The target is a RidA family protein from Enterobacteriaceae.

Target sequence: MTREVLPAPLPDPAQPFSWITRGAGLLFTGHGPVRADGTLETGSSEKQIALTLSNLRDTLQAAGSNCDRVLQMTVWLCRVEDVPLLDRLYRQFFSAPWPNRATVIVERLVADGMNIEIAATALAGEQ

Starting nanobody sequence (numbered sequentially, not by an antibody scheme): EVQLVESGGGLVQAGGSLRLSCAASGFTVSSANMTWYRQAPGKEREWVAAIYWNGRTYYADSVKGRFTISRDNSKNTVYLQMNSLKPEDTAVYYCNVFAEDPDGLYANYWGQGTQVTVSS

Modelled complex:
Amino acid sequence: MTREVLPAPLPDPAQPFSWITRGAGLLFTGHGPVRADGTLETGSSEKQIALTLSNLRDTLQAAGSNCDRVLQMTVWLCRVEDVPLLDRLYRQFFSAPWPNRATVIVERLVADGMNIEIAATALAGEQ
Amino acid sequence: EVQLVESGGGLVQAGGSLRLSCAASGFTVSSANMTWYRQAPGKEREWVAAIYWNGRTYYADSVKGRFTISRDNSKNTVYLQMNSLKPEDTAVYYCNVFAEDPDGLYANYWGQGTQVTVSS
């Protein structure tokens, strides 16, 4: 089984990673609040969460999948007070029956001002 | 306020064509990711096609090669050209955007939908 890199509707990362890979019938993808031009959104947590969820959905759709095919995700937040906000926006993209999810509060993410990151595993789309 | 209004649905014979329109207000379509969904009776809403901020387009496998999404930025309108229609394309078609409203709050916005019926 060979790792396949799929295109995503975002500029290529400046750092050494892929937005989305496929293998064994699964998609593996990770997202932060990256704007359409490749720069980081560091404004309000609402903007960052909305953008990160949008990037996840758009990347899954571009790969022939969708949010309903997500099996598992991890959400990293820098602020516990953002959990209710995450859940409100999350319901705009997901519905019951819910994917598996872990939500973790961390001291800091890799970029200054970054308040959220999401990693997800989804079923690959039909070819 | 953000509003989406679909039009162009109707009754068509299999193999025929229709063009759907989604007129948008309250935001600029060229700065957004615009999506078409459809929902047949008794089924869940199904993603169909998207046109993203950068002009890239994506399609569900069931419609690739038959449907084309496009936009006219001067009219703030998105289109779905549907060719070689099949009875299984029968559904209410919805336009969607996830966008910030004028009050700064993010939400998914949906149009009222337009019915497409494909007879055999």
């Amino acid at each position: 089984m060979t790792r396949e890199v799929l295109p995503a509707p975002l500029p290529d990362p400046a750092q050494p990673f892929s937005w989305i890979t496929r293998g064994a019938g699964l998609l593996f993808t990770g997202h932060g609040p990256v704007r359409a031009d490749g720069t980081l959104e560091t404004g309000s947590s609402e903007k960052q969460i909305a953008l990160t969820l949008s990037n996840l959905r758009d990347t899954l759709q571009a790969a022939g999948s969708n949010c309903d095919r997500v099996l598992q995700m991890t959400v990293w937040l820098c602020r516990v007070e953002d959990v209710p906000l995450l859940d409100r926006l999350y319901r705009q993209f997901f519905s019951a029956p819910w994917p598996n999810r872990a939500t973790v509060i961390v001291e800091r993410l890799v970029a200054d001002g970054m308040n959220i990151e999401i990693a997800a595993t989804a079923l690959a789309g039909e070819q | 306020e953000v509003q989406l209004v679909e039009s162009g649905g109707g009754l068509v014979q299999a193999g025929g064509s229709l063009r759907l329109s989604c007129a948008a207000s309250g935001f600029t379509v060229s700065s957004a990711n615009m999506t078409w969904y459809r929902q047949a009776p008794g089924k869940e809403r199904e993603w169909v096609a998207a046109i993203y901020w950068n002009g890239r387009t994506y399609y569900a496998d069931s419609v690739k090669g038959r449907f084309t999404i496009s936009r006219d930025n001067s009219k703030n309108t998105v289109y779905l050209q549907m060719n070689s229609l099949k009875p299984e394309d029968t559904a209410v078609y919805y336009c969607n955007v996830f966008a910030e409203d004028p009050d700064g709050l993010y939400a998914n916005y949906w149009g009222q939908g337009t019915q497409v019926t494909v007879s055999s």

All structures and binding effects described here are computed predictions, and none has been measured.

The first variant has threonine in place of Glu100 in the binder's CDR3, and predicted binding is reduced relative to the starting design. Glu100 only grazes target Lys47, yet with threonine the complex cannot be modelled reliably. The glutamate may supply a charge attraction to the lysine that a short, neutral side chain cannot. The starting design remains the current lead.

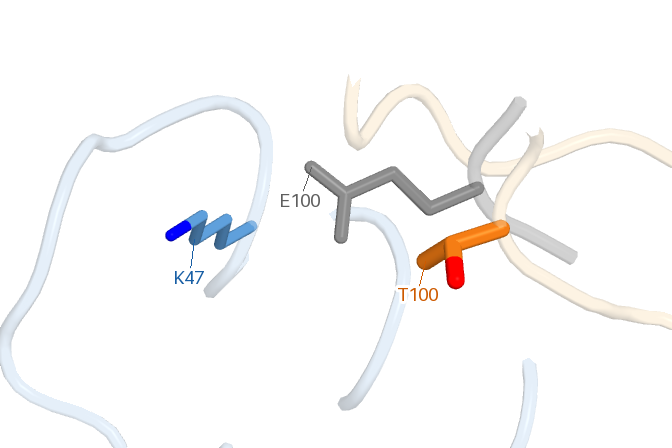
Threonine in place of binder Glu100 near target Lys47, with the old side chain in gray, the new one in orange and target residues in blue. Dashes in these pictures mark polar contacts in a single prediction; the text follows the consensus of the predictions, so the two can differ.

With asparagine in place of Tyr58 in CDR2, the nanobody is predicted to bind more weakly. The tyrosine rests against target Pro9 and Ala62, while the variant has no dependable placement on the target. Asparagine is smaller and more polar, and probably cannot cover these nonpolar residues as a ring does. The mutation is dropped.

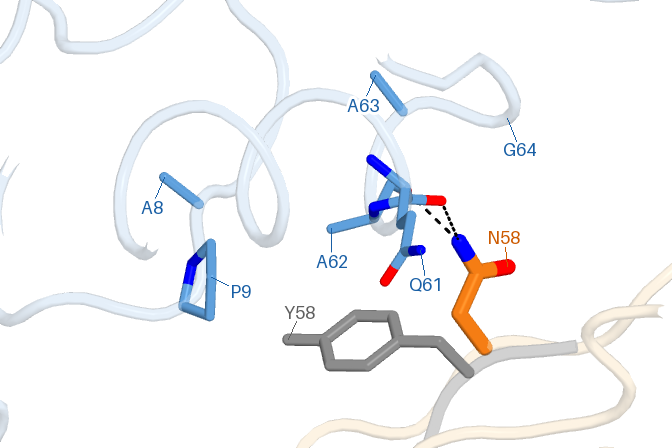
Asparagine in place of binder Tyr58, with target Pro9, Gln61, Ala62 and their neighbors.

Phenylalanine in place of Tyr106 in CDR3 improves predicted binding. The residue keeps its backbone hydrogen bond to target Glu46 and its packing against Lys47 and Ala50, and now lies against Glu46 as well. Elsewhere, binder Trp47 gains contact with the target loop at Gly64, Ser65 and Asn66, while binder Asn108 loses its hydrogen bond to target Arg57. The hydroxyl appears dispensable, and a plain ring may fit better against the nonpolar parts of this helix. This variant becomes the current lead.

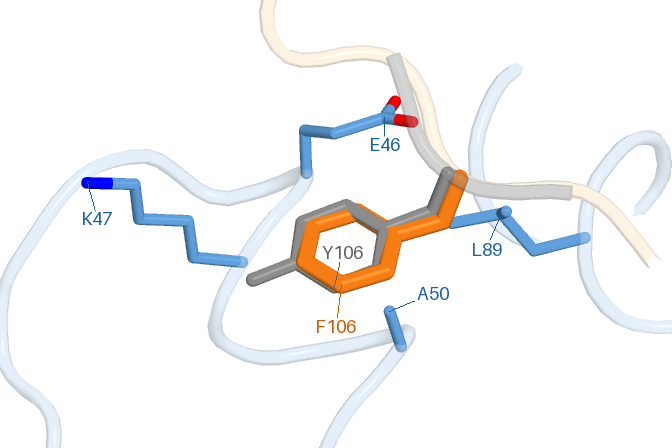
Phenylalanine in place of binder Tyr106, with target Glu46, Lys47, Ala50 and Leu89.

The next variant combines arginine in place of Tyr58 with leucine in place of Phe98, and the modelled interface deteriorates sharply. In the current lead, Tyr58 lies against target Gln61 and Ala62, and Phe98 in CDR3 sits against Ala50, Gln92 and Phe93. No reliable complex is obtained once both rings are gone. Either loss could be responsible, and neither mutation is kept.

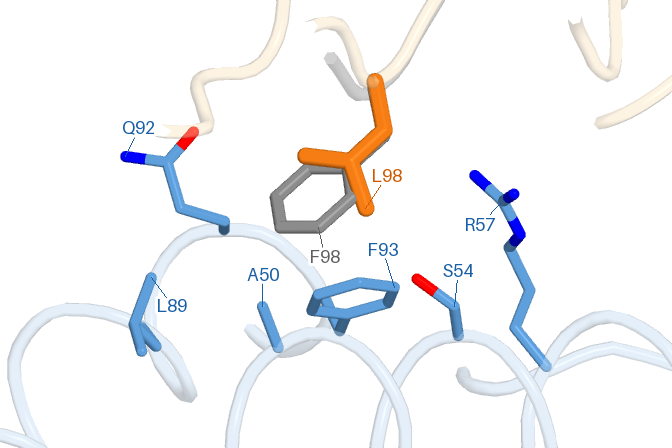
Leucine in place of binder Phe98, overlaid on the earlier design's pose, with target Ala50, Gln92, Phe93 and nearby residues.

Methionine in place of Phe98, as a single mutation, has a strongly negative predicted effect. The phenylalanine bridges target Ala50 and the Gln92–Phe93 pair, whereas the variant's binding mode is uncertain. Methionine is also hydrophobic, so this site seems to need the flat, rigid shape of a ring, perhaps to meet the target's own ring at Phe93. Phe98 stays.

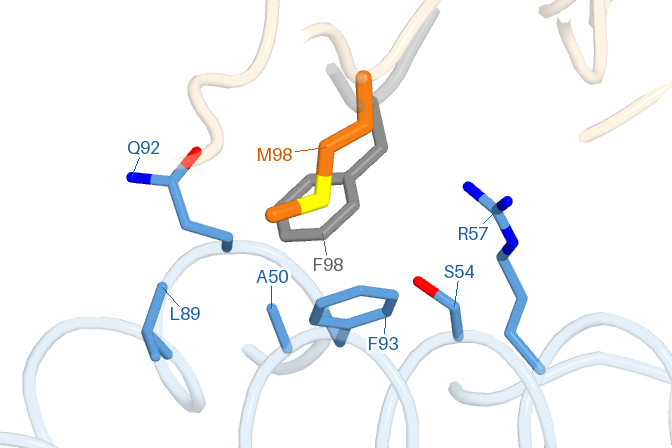
Methionine in place of binder Phe98, overlaid on the earlier design's pose, among target residues including Ala50, Gln92 and Phe93.

Predicted binding is greatly reduced by glycine in place of Tyr58. The side chain that covered target Gln61 and Ala62 is removed altogether, and the nanobody no longer docks convincingly. Glycine may also loosen the local backbone. Together with the asparagine result, this suggests that the position needs a substantial packing surface, and the tyrosine is retained.

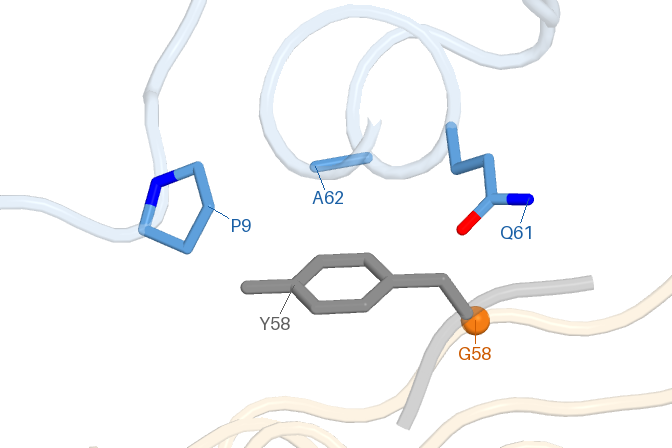
Glycine in place of binder Tyr58, with target Pro9, Gln61 and Ala62.

A variant with isoleucine in place of Arg56 in CDR2 is predicted to bind much more weakly. Arg56 hydrogen-bonds to the backbone of target Ala8 in the starting design but only brushes that residue in the current lead, and the isoleucine variant gives no trustworthy complex. So light a contact does not explain the size of the effect, although a branched hydrophobic residue may be ill-suited to this peripheral spot. The mutation is discarded.

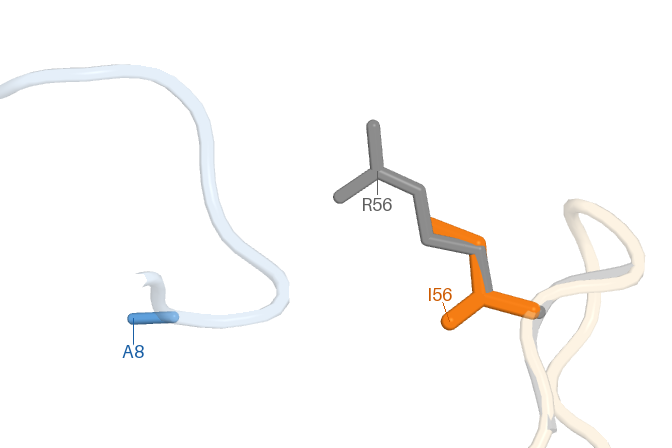
Isoleucine in place of binder Arg56, overlaid on the earlier design's pose, near target Ala8.

Tryptophan in place of Tyr52 in CDR2 leaves predicted binding essentially unchanged. The tyrosine lies against target Pro9 and Asp58 and forms hydrogen bonds to Gln61 and to both the side chain and backbone of Asp58. Tryptophan gives up those bonds, keeps the packing and extends it to Ala62. The added surface may offset the lost bonds, or the bonds may contribute little. The current lead is not replaced.

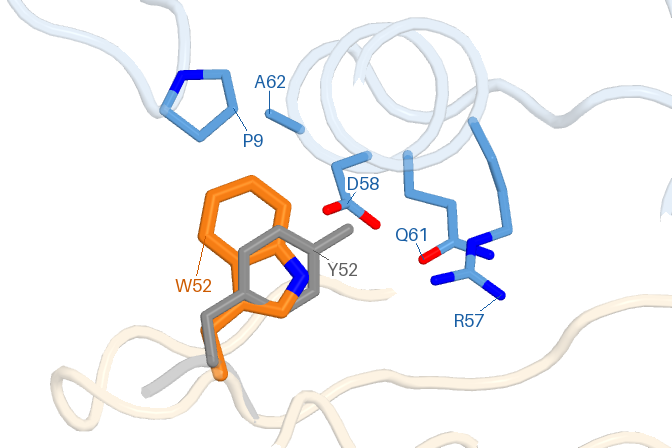
Tryptophan in place of binder Tyr52, with target Pro9, Arg57, Asp58, Gln61 and Ala62.

When histidine in place of Tyr58 is paired with isoleucine in place of Asn108, the predicted effect is strongly negative. In the current lead, Tyr58 covers target Gln61 and Ala62, while Asn108 in CDR3 hydrogen-bonds to Gln92 through both its backbone and its side chain. The variant cannot be positioned with confidence. Histidine offers a smaller, more polar ring and isoleucine has no polar side-chain group, but their effects cannot be separated. Both are set aside.

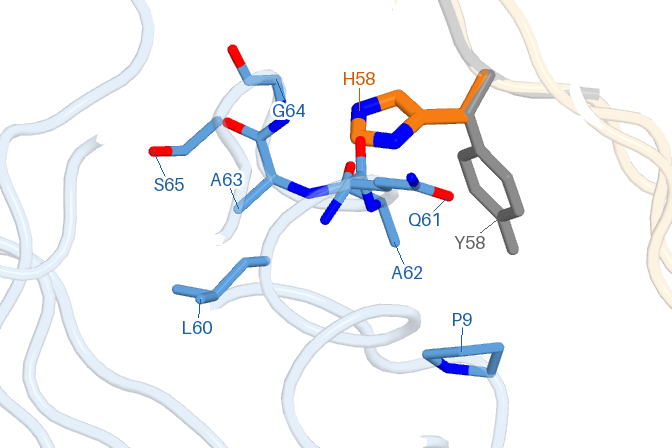
Histidine in place of binder Tyr58, overlaid on the earlier design's pose, with target Pro9 and the stretch from Leu60 to Ser65.

Methionine in place of Phe98 returns alongside glutamate in place of Leu105, and predicted binding is greatly reduced. The ring against target Ala50, Gln92 and Phe93 is lost, and a negative charge arrives where Leu105 in CDR3 lightly meets target Glu46 and Arg88. Again, no reliable complex emerges. Because the methionine alone has a similarly large effect, little can be inferred about the glutamate, and neither mutation is adopted.

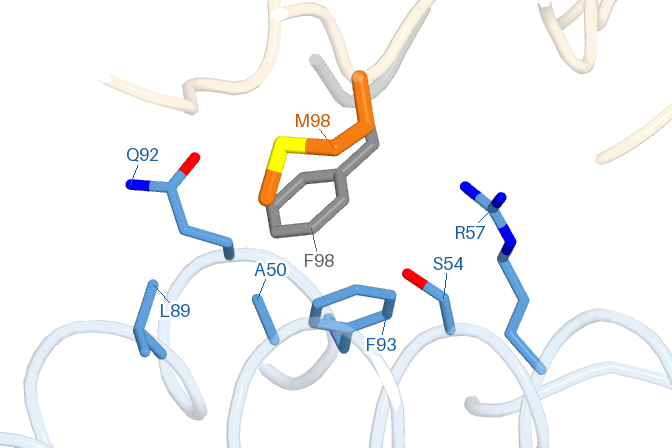
Methionine in place of binder Phe98, overlaid on the earlier design's pose, facing target Ala50, Leu89, Gln92 and Phe93.

With isoleucine in place of Leu105, the modelled interface deteriorates. Both residues make only marginal contact with target Glu46 and Arg88, and binder Asn108 even regains its hydrogen bond to target Arg57. The contacts therefore do not account for the decline. Branching close to the backbone might affect the shape of CDR3 in this design. Leu105 stays.

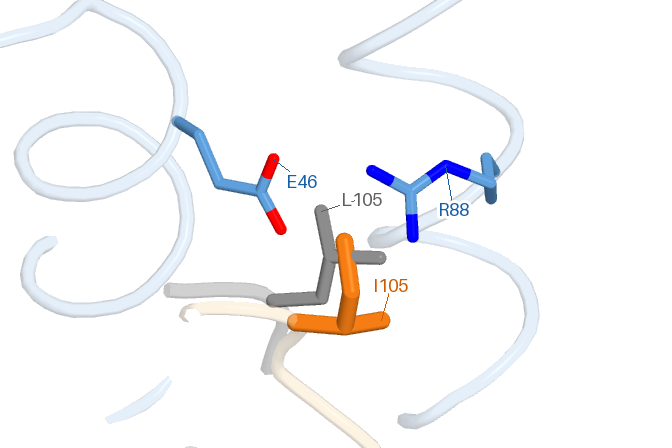
Isoleucine in place of binder Leu105, near target Glu46 and Arg88.

Phenylalanine in place of Tyr52 greatly improves predicted binding. The ring still lies against target Pro9 and Asp58, but the tyrosine's hydrogen bonds to Asp58 and Gln61 disappear, and no new contact explains the gain. One possibility is that those bonds do not repay the cost of stripping water from the hydroxyl. Tryptophan also lacks the hydroxyl but brings no gain, so the compact size of phenylalanine may matter too. This variant becomes the current lead, carrying Phe52 and Phe106.

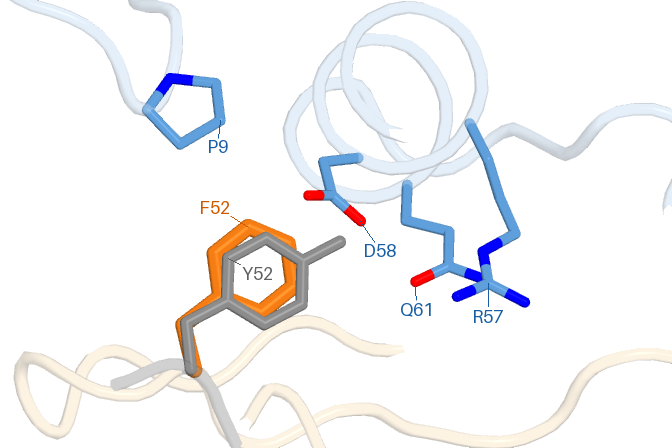
Phenylalanine in place of binder Tyr52, with target Pro9, Arg57, Asp58 and Gln61.

The nanobody with leucine in place of Asn33 in CDR1 is predicted to bind far more weakly. Asn33 hydrogen-bonds to target Asp58, and the leucine variant has no well-defined position on the target. Leucine is similar in size but cannot donate a side-chain hydrogen bond, which probably leaves the carboxylate against a nonpolar group without a partner. Unlike the hydroxyl at position 52, this polar group appears necessary, and Asn33 is kept.

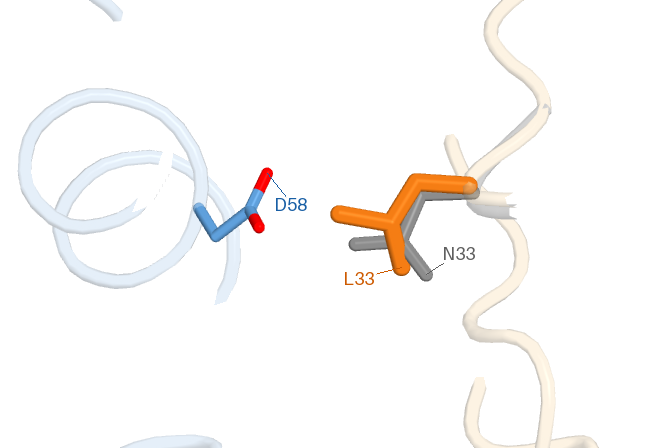
Leucine in place of binder Asn33, overlaid on the earlier design's pose, beside target Asp58.

Alanine in place of Phe106 causes the modelled interface to deteriorate severely. In the current lead, the ring covers target Glu46, Lys47 and Ala50, and the residue's backbone hydrogen-bonds to Glu46 and Gln92. Alanine could in principle form the same backbone bonds, yet the variant does not dock reliably. The ring's packing is likely what holds this part of CDR3 in position, and the mutation is dropped.

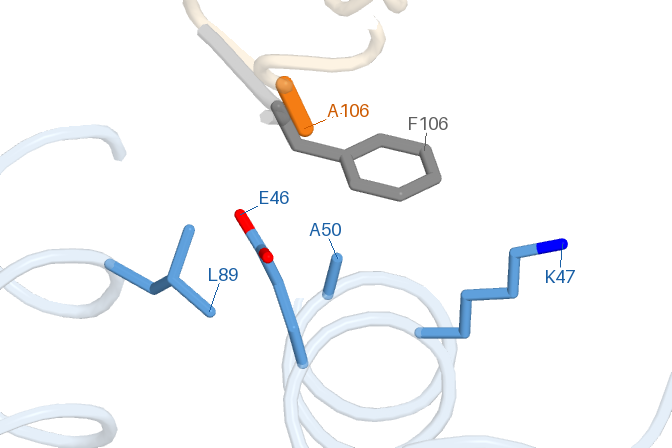
Alanine in place of binder Phe106, with target Glu46, Lys47, Ala50 and Leu89.

Predicted binding is improved by serine in place of Thr35 in CDR1 together with valine in place of Ala107 in CDR3. Before and after, position 35 only grazes target Gln61 and position 107 only grazes Gln92, while binder Trp47 loses contact with target Gly64 and Ser65. These contacts offer no clear reason for the gain, which may come from small adjustments within the nanobody and cannot be assigned to either mutation. Both are carried into the current lead.

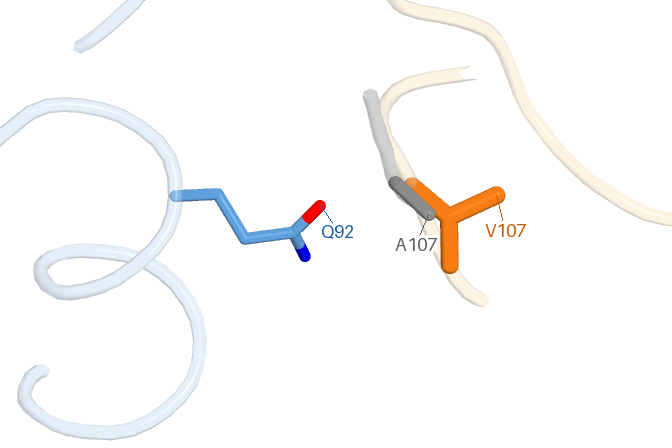
Valine in place of binder Ala107, next to target Gln92.

For phenylalanine in place of Asn108, the predicted effect is strongly negative. The new ring lies against target Arg57, Gln92 and Phe93, and the binder backbone still hydrogen-bonds to Gln92, but the asparagine side chain's bond to the Gln92 backbone is lost. The added packing does not compensate, perhaps because the ring crowds the site or leaves a backbone group unpaired. Asn108 is retained.

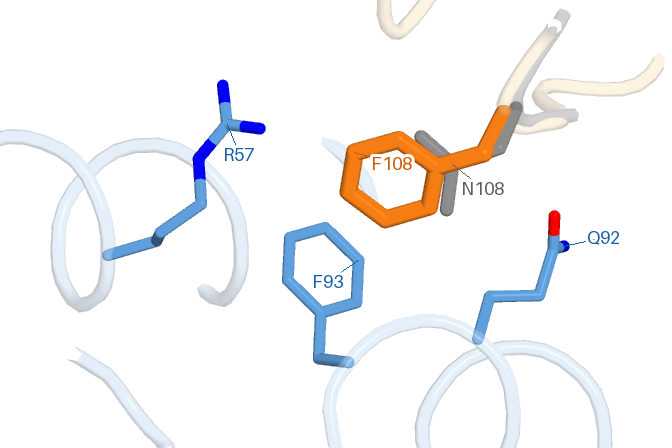
Phenylalanine in place of binder Asn108, with target Arg57, Gln92 and Phe93.

Isoleucine in place of Leu105, now made in the updated lead, leaves predicted binding about the same. Leucine here rests against target Glu46, whereas isoleucine only brushes Glu46 and Arg88, and binder Trp47 recovers contact with target Ser65. These small shifts may balance. The same mutation was unfavorable earlier, so its effect seems to depend on the surrounding sequence. The current lead stands.

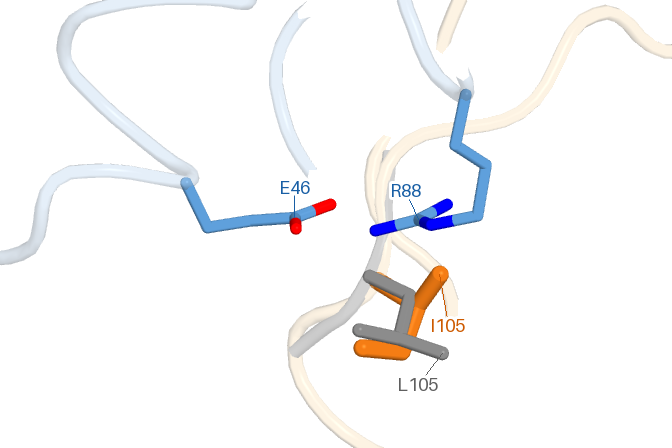
Isoleucine in place of binder Leu105 in the updated lead, with target Glu46 and Arg88.

With asparagine in place of Leu105 and glutamate in place of Phe106, predicted binding is sharply reduced. Position 105 goes from packing against target Glu46 to skimming Glu46 and Arg88. Position 106 keeps only its contact with Ala50, losing the packing against Glu46 and Lys47 and the backbone bonds to Glu46 and Gln92. New framework contacts, from binder Glu44 to target Pro97 and from binder Trp47 to target Ser65 and Asp68, do not make up for this. Loss of the ring is a plausible cause, given the alanine result, and target Glu46 may repel the new glutamate, but the asparagine could also contribute. Neither mutation is kept.

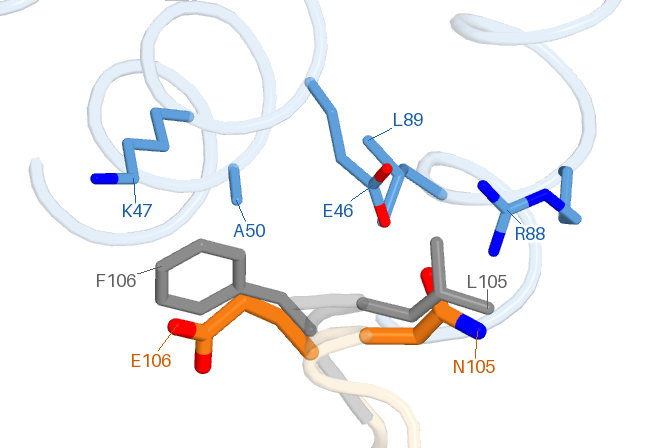
Glutamate in place of binder Phe106 and asparagine in place of Leu105, with target Glu46, Lys47, Ala50, Arg88 and Leu89.

The best design overall has serine in place of Thr35, phenylalanine in place of both Tyr52 and Tyr106, and valine in place of Ala107. It is predicted to bind much more tightly than the starting nanobody, and its interface is modelled with confidence.

Final sequence: EVQLVESGGGLVQAGGSLRLSCAASGFTVSSANMSWYRQAPGKEREWVAAIFWNGRTYYADSVKGRFTISRDNSKNTVYLQMNSLKPEDTAVYYCNVFAEDPDGLFVNYWGQGTQVTVSS

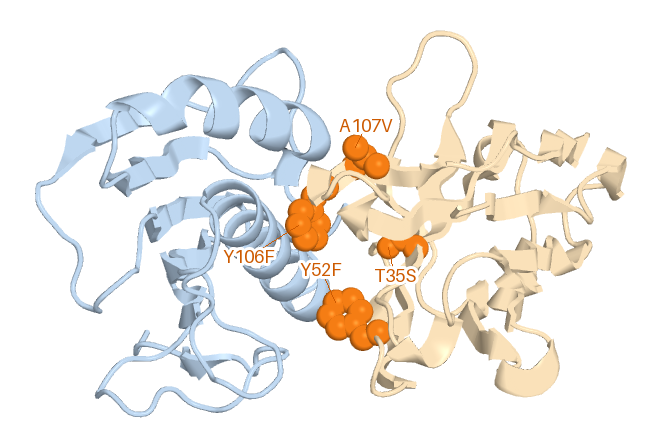
The final complex, with the target in pale blue, the binder in pale orange and the side chains that differ from the start as orange spheres.

Against this target, the predictions favor aromatic side chains on a largely helical surface. In CDR3, these are Phe98 against target Ala50, Gln92 and Phe93, and Phe106 against Glu46, Lys47 and Ala50. In CDR2, they are Phe52 against target Pro9 and Asp58, and Tyr58 against Gln61 and Ala62. Phenylalanine is preferred to tyrosine at positions 52 and 106, even where hydrogen bonds are sacrificed. Small polar side chains are favored at binder Asn33, which pairs with target Asp58, and at Asn108, which pairs with the backbone of target Gln92.

Around this core, Leu105 meets target Glu46, and the Ser35–Val107 pair is favored, though only tested together. Binder Trp47 contacts target Gln61 and Asn66, Trp53 contacts Ala36, and Asp61 contacts Glu126, but these three positions were not varied. The predictions argue against smaller or nonaromatic residues at positions 58, 98 and 106, and against hydrophobic replacements for Asn33 or Asn108. They also advise caution at binder Arg56 and Glu100, where the mutations tried reduce predicted binding even though the original contacts look minor.